The target was 3-hydroxydecanoyl-[ACP] dehydratase from Campylobacterota.

Target sequence: MQELSLPHIAPIRFADKILFKEETTARVSLTFDSLPNLGMMIEAAAQSSAAFSDGTKKGGFLVSLKNIKLLQKPTKLELEVSLSNEHTLQDMSYFSFLIYEGSVELVSGSFVIVKNT

Starting minibinder sequence: MERVEFKLGDLIVTYPGHKSLANDIFNKAKLLFPEIESIDYEIDIDIFPFKKDGKWKARVYVFLKKKGSTNYEGKSFDIDLN

Computed backbone of the complex, before any changes:
Amino acid sequence: MQELSLPHIAPIRFADKILFKEETTARVSLTFDSLPNLGMMIEAAAQSSAAFSDGTKKGGFLVSLKNIKLLQKPTKLELEVSLSNEHTLQDMSYFSFLIYEGSVELVSGSFVIVKNT
Amino acid sequence: MERVEFKLGDLIVTYPGHKSLANDIFNKAKLLFPEIESIDYEIDIDIFPFKKDGKWKARVYVFLKKKGSTNYEGKSFDIDLN
């Protein structure tokens, strides 16, 4: 049996488990197959906003990334993100995040997701 | 716009039409701004979806600013959404 070389239809997932969650904050584990670049880490942060889903199967659209800062390059394949839902206005949810490995901060920033109705 | 679902624990999130939008945006932005992965810079990105020839696309504006500065450089590109 020959393996197909086509891209998988399933989404590329970097966000893994909710480690801790409160009403407006969450900590999510991130897992990568190779050391992530900045884009992969930001994608993982955006995926982690799912921790604040209301249980409906609505999706969202990334419309803005603000104040993205690379603080230090990663050295591990398993990272964590601390995510805060700063506020939600109708269908727009605003998040701030910090990605880290152990006690070392790697990436900080914020993003906006527009949810489908 | 097409929806793609994935799971995070017991939760399901659907990105509209693109499985790795942020990652794809940054990979393309790096071609325009090789220094985008520098610790000296702060990055803002605005994403504007639109429809052309029956397909969803997004126009992406990328702004780089040296930390401590108020001036930034901007470039833009289009990506396909699906």

All structures, and the effect of every substitution, came from computational prediction rather than measurement.

## Step 1

The binder substitution Glu37→Ile was predicted to diminish binding relative to the starting design, which remained the reference. From its loop, Glu37 had rested against target Leu38 and hydrogen-bonded to its backbone, whereas isoleucine only grazed target Leu70. A nonpolar side chain cannot form hydrogen bonds, which may account for the loss.

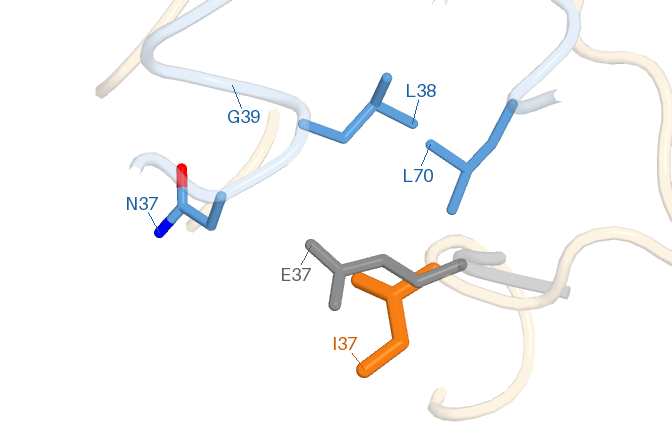
Glu37→Ile, with the old side chain gray, the new one orange, and target Asn37, Leu38, Gly39 and Leu70 blue. Only one of the repeated predictions is pictured each time, with dashes for its possible hydrogen bonds; some don't hold up in repeat predictions, and the text doesn't count them.

## Step 2

Lys19→Gly/Phe26→Tyr/Glu42→Asp gave a poorer predicted binder, with a shifted pose. Glycine lost the lysine's hydrogen bond to the target Ile9 backbone and its contact with target Pro11. In the binder's helix, Tyr26 exchanged target Ile42 for Asn37, while Asp42 on the third strand left target Asn67 and formed a salt bridge with Lys69. Any of these could have contributed.

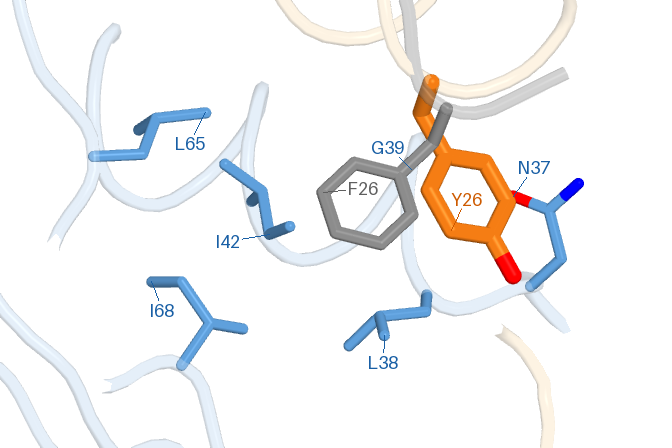
Phe26→Tyr beside target Asn37, Leu38, Gly39, Ile42 and Leu65.

## Step 3

Gly17→Thr was predicted to boost binding, and this variant became the reference. The loop glycine had made no lasting target contact, and threonine merely brushed target His8. However, the pose shifted, bringing binder Phe6 against target Phe61 and Asn116, and binder Leu8 against target Val114. The benefit was probably indirect, perhaps from a less flexible loop repositioning the first strand.

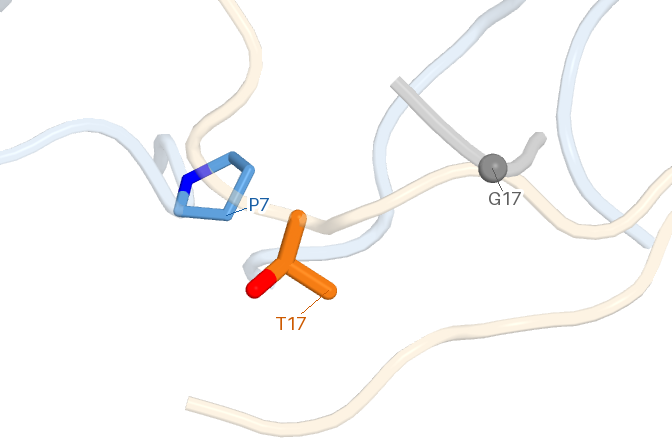
Gly17→Thr near target Pro7, with the old binder laid onto the new pose.

## Step 4

With Ala22→Gln/Glu42→Asn/Leu81→Tyr, the design was predicted to bind more weakly than the reference. Binder Ala22 had nestled against target Ile42 and Glu43, with a backbone hydrogen bond to the latter. Glutamine met target Leu62 instead, suggesting little room at the original site. Binder Asn42 kept target Lys69 but lost Asn67, and Tyr81 preserved the leucine's contact with target Phe61.

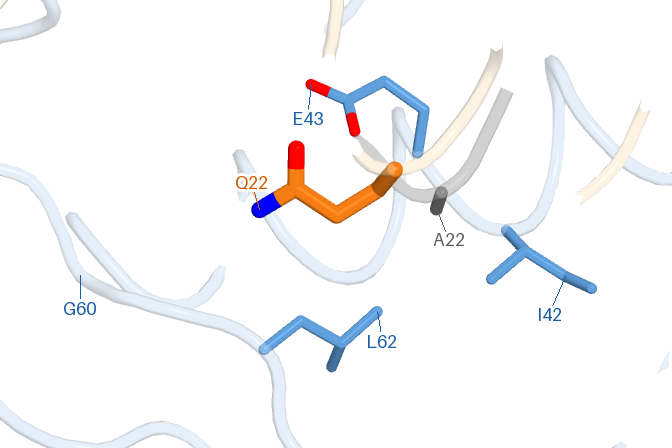
Ala22→Gln among target Ile42, Glu43, Gly60 and Leu62.

## Step 5

Thr17→Ser/Asn23→Leu/Ile39→Pro left predicted binding essentially unchanged and was not retained. Helix residue 23 extended its reach from target Gly39 to Phe14, Met40 and Glu43 as well, and Ser17 met target Pro7. In contrast, Pro39 gave up most of the isoleucine's contact with target Leu70. The gains and the loss may have cancelled.

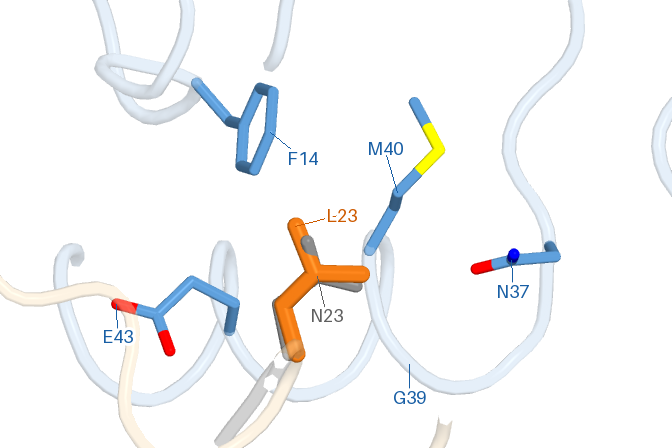
Asn23→Leu with target Phe14, Gly39, Met40 and Glu43.

## Step 6

Phe6→Leu/Ser20→Asp/Lys30→Arg produced a comparable predicted binder, so the reference stood. In a shifted pose, binder residue 6 moved from target Phe61 and Asn116 to Met92 and Val114. Asp20 contacted target Ile12 but replaced the serine's hydrogen bond to target Glu43 with a nearby like charge. New contacts from binder Thr17 and Lys19 possibly offset that repulsion. Residue 30 stayed peripheral.

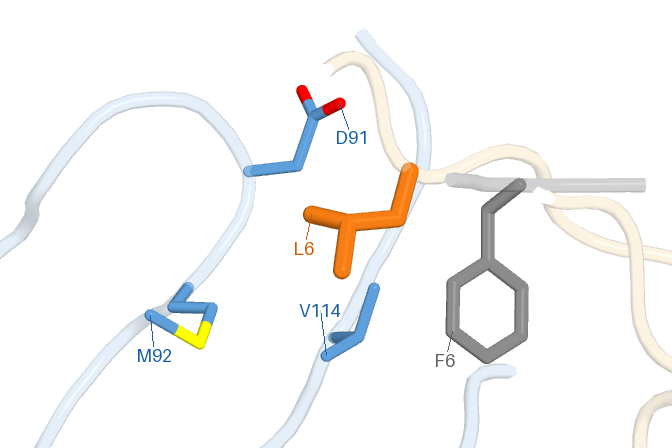
Phe6→Leu near target Asp91, Met92 and Val114, with the old binder laid onto the new pose.

## Step 7

Phe26→Trp/Ile43→Gln/Pro49→Lys was predicted to diminish binding greatly, and the variant could not be placed reliably on the target. All three original residues had made nonpolar contacts: Phe26 with target Leu38, Gly39, Ile42 and Leu65, Ile43 with target Ile68, and Pro49 with target Phe61. Added bulk, polarity or charge plausibly disrupted these, though the effects could not be separated.

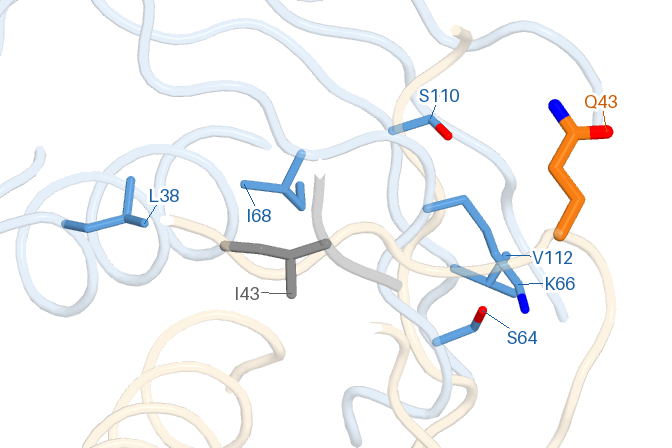
Ile43→Gln near target Leu38, Lys66 and Ile68, with the variant laid onto the earlier design's pose.

## Step 8

His18→Arg/Ser20→Asp/Tyr41→His made a far poorer predicted binder. Asp20 again lost the hydrogen bond to target Glu43, and a shift in pose separated binder Phe6 from target Asn116 and binder Leu8 from target Val114. Loop residues 18 and 41 touched the target only lightly, before and after. Since Asp20 had been tolerated in step 6, the contacts did not fully explain so large a decline.

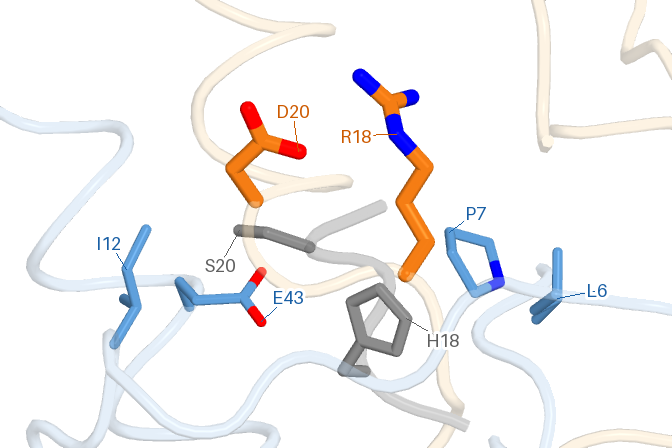
Ser20→Asp and His18→Arg with target Leu6, Pro7, Ile12 and Glu43.

## Step 9

The Lys7→Arg/Leu8→Phe/Phe26→Tyr variant was predicted to bind more weakly. Arg7 remained marginal, and Phe8 traded target Phe61 for Val63 while keeping Val114. Tyr26 left target Ile42 and Leu65 for Asn37, and, as in step 2, binder Glu37 lost its hold on target Leu38. The recurrence suggested that a hydroxyl suited this nonpolar patch poorly, although tyrosine was never tested alone.

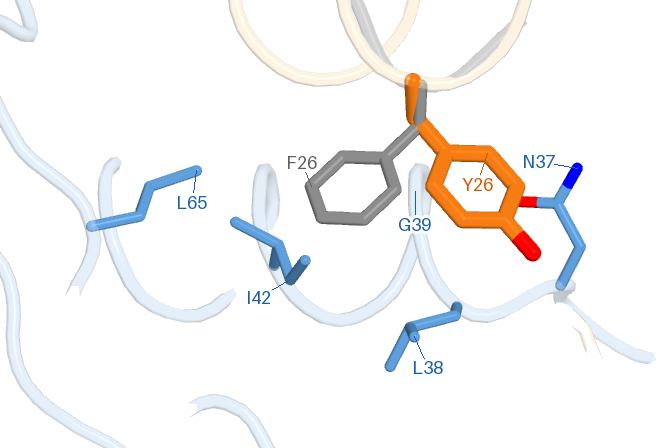
Phe26→Tyr with target Asn37, Leu38, Gly39, Ile42 and Leu65.

## Step 10

Val4→Leu/Tyr41→Asn/Ile47→Val yielded a better predicted binder and a new reference. On the first strand, the longer Leu4 reached target Pro7 and Asn116. Nearby, binder Glu5 gained a backbone hydrogen bond with target Thr117, and Phe6 added target Lys115. Val47 gave up target Leu62 but kept Phe61 and its backbone pairing with Val63, while Asn41 stayed at the margin. Closer seating of the first strand was a plausible source of the gain.

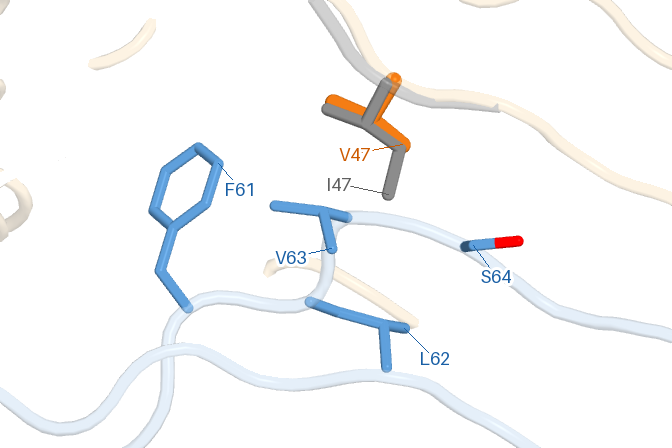
Ile47→Val alongside target Phe61, Leu62, Val63 and Ser64.

## Step 11

Glu5→Pro/Ala22→Gln/Asn23→Arg was predicted to diminish binding sharply. Proline, which lacks a backbone amide hydrogen and fits strands poorly, lost the pairing with target Thr117. The pose shifted, and neighbouring Leu4 and Phe6 shed contacts too. In the helix, Gln22 again lost target Ile42 and the backbone hydrogen bond to Glu43, and Arg23 only skimmed target Ile12. Both regions may have contributed.

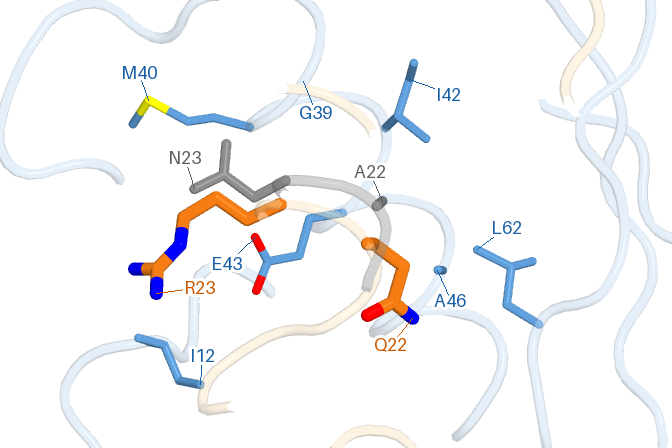
Ala22→Gln and Asn23→Arg among target Ile12, Met40, Ile42, Glu43 and Leu62.

## Step 12

After Leu8→Ala/Tyr15→Phe/Ser38→Val, the design was predicted to bind more weakly. Binder Leu8 had lain against target Phe61 and Val114, which alanine was apparently too short to reach. Further along that strand, Leu4 lost its contacts and Glu5 its backbone hydrogen bond. Binder residues 15 and 38 lost only faint contacts, making the truncation at position 8 the likeliest cause, though an unproven one.

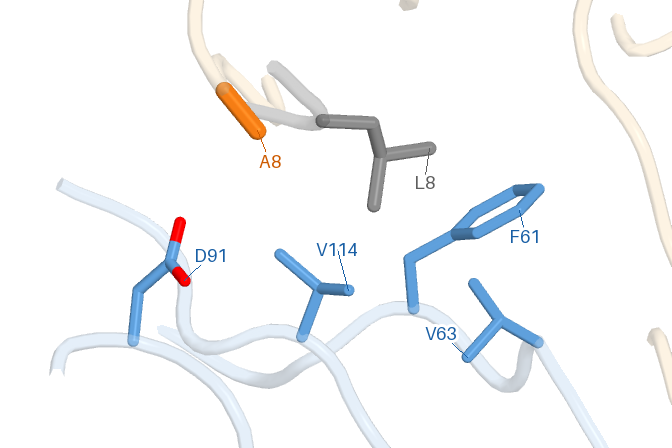
Leu8→Ala with target Phe61, Val63, Asp91 and Val114.

## Step 13

Lys30→Ser resulted in a poorer predicted binder. Neither residue at this helix position contacted the target consistently, so direct contacts offered no explanation. Elsewhere, binder Leu4, Leu8 and Thr17 parted from target Asn116, Phe61 and Pro7, respectively, while Asn23 gained target Met40. Serine's lower helix propensity might have acted indirectly.

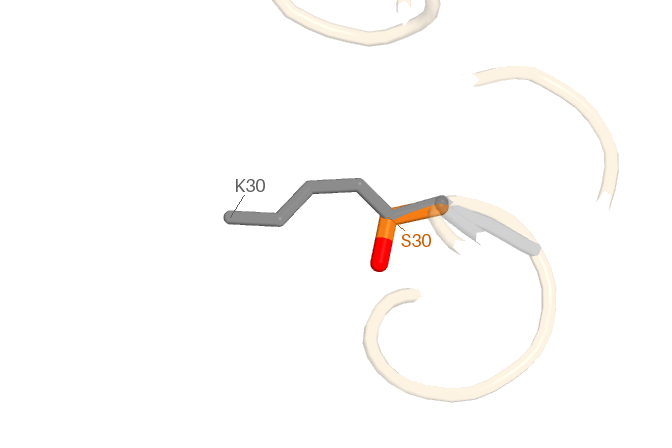
Lys30→Ser, with no target residue close enough to be drawn.

## Step 14

The Glu42→Ala variant was predicted to bind far more weakly. Binder Glu42 had leaned on target Asn67 and hydrogen-bonded to it, whereas alanine made no lasting contact and the binder adopted a different pose. This single substitution suggested that the glutamate helped to position the third strand along the target.

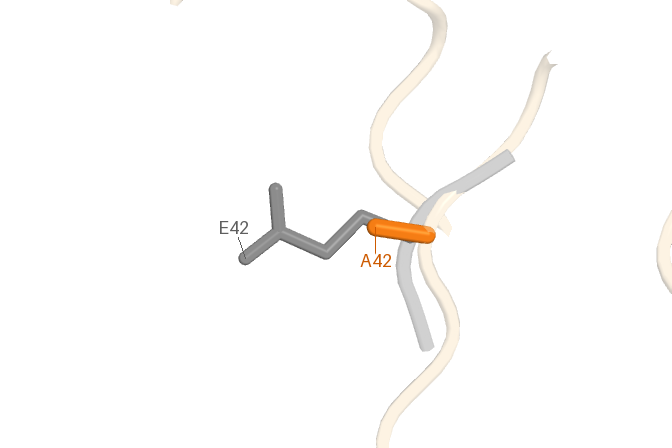
Glu42→Ala, with the old binder laid onto the new pose and no target residue near enough to draw.

## Step 15

Phe26→Ile/Ile43→Met/Asp44→Leu gave a much poorer predicted binder, in a different pose. Ile26 kept none of the aromatic ring's contacts, and Met43 lost the backbone pairing with target Asn67 and Ile68. Residue 44 left target Lys66 and Asn67 for Leu38. As in step 7, altering binder positions 26 and 43 together accompanied loss of the binding mode, consistent with an anchoring role.

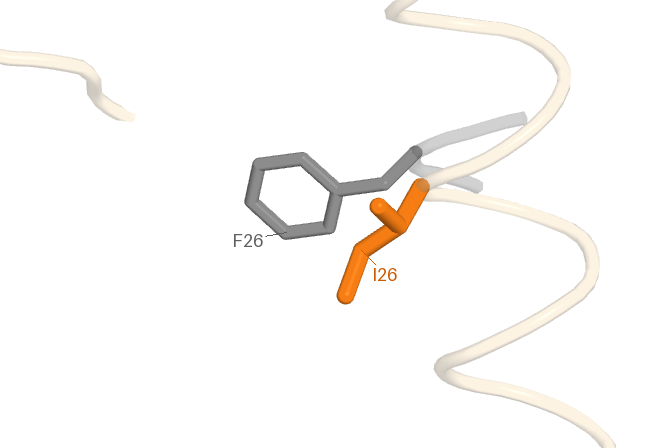
Phe26→Ile, with the old binder laid onto the new pose and no target residue within drawing range.

## Step 16

The Leu8→Ile/His18→Asn/Asn23→Leu variant was predicted to bind more tightly and became the reference. Ile8 preserved contact with target Phe61 and Val114, and Asn18 stayed peripheral. Where Asn23 had made only glancing contacts, leucine settled against target Phe14, Gly39 and Met40. This hydrophobic burial may have outweighed losses elsewhere, including binder Ala22's hydrogen bond to target Glu43, although Leu23 had brought no net gain alongside different substitutions in step 5.

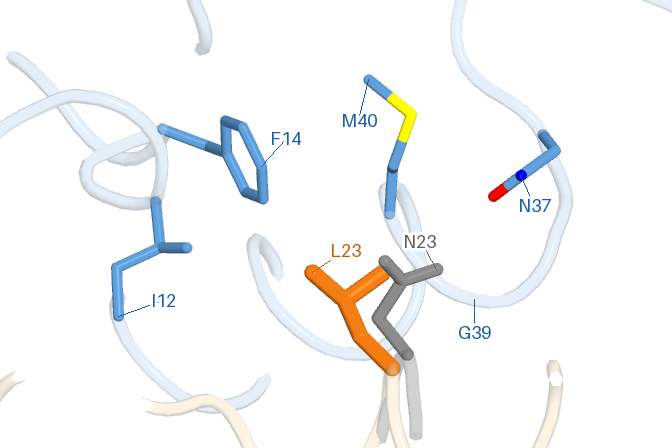
Asn23→Leu beside target Ile12, Phe14, Gly39 and Met40.

## Final design and target preferences

The step 16 design was the best overall and a far better predicted binder than the start. It carried Val4→Leu/Leu8→Ile/Gly17→Thr/His18→Asn/Asn23→Leu/Tyr41→Asn/Ile47→Val.

Final sequence: MERLEFKIGDLIVTYPTNKSLALDIFNKAKLLFPEIESIDNEIDIDVFPFKKDGKWKARVYVFLKKKGSTNYEGKSFDIDLN

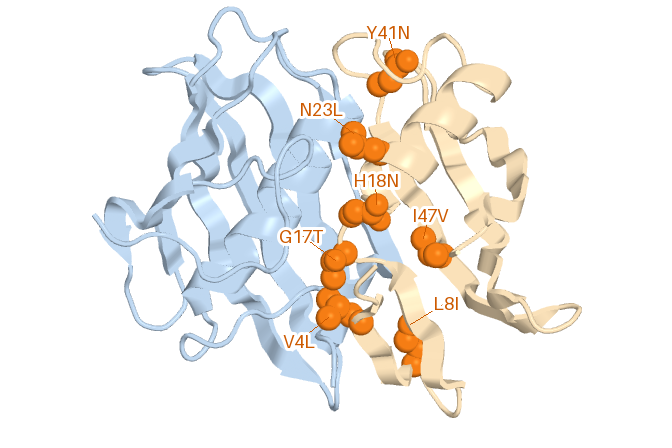
The final complex, with the target pale blue, the binder pale orange and side chains that differ from the start as orange spheres.

The predictions favored an interface in three parts. First, binder Ile43, Ile45 and Val47 paired their backbones with the target between Val63 and Ile68 and laid branched aliphatic side chains against it. The intervening Asp44 and Asp46 faced target Lys66. Glutamate was preferred at binder position 42, although it was not among the final design's firm contacts.

Second, the helix covered a largely nonpolar patch, with a small Ala22 against target Ile42 and Glu43, an aliphatic Leu23 against target Phe14 and Met40, and an aromatic Phe26 against target Leu38, Ile42 and Leu65. In the flanking loops, polar Ser20 and Glu37 hydrogen-bonded to target Glu43 and the Leu38 backbone, respectively.

Third, hydrophobic Leu4, Phe6 and Ile8 on the first strand covered the surface around target Phe61, Val114 and Asn116, while Glu5 paired with target Thr117. Threonine at binder position 17 appeared to assist this arrangement.

The predictions most clearly disfavored Ala42, Ile37 and Ser30 in the binder, each tested alone. Combined substitutions also argued, less directly, against proline at position 5, alanine at 8, glutamine at 22, and replacing Phe26 or Ile43.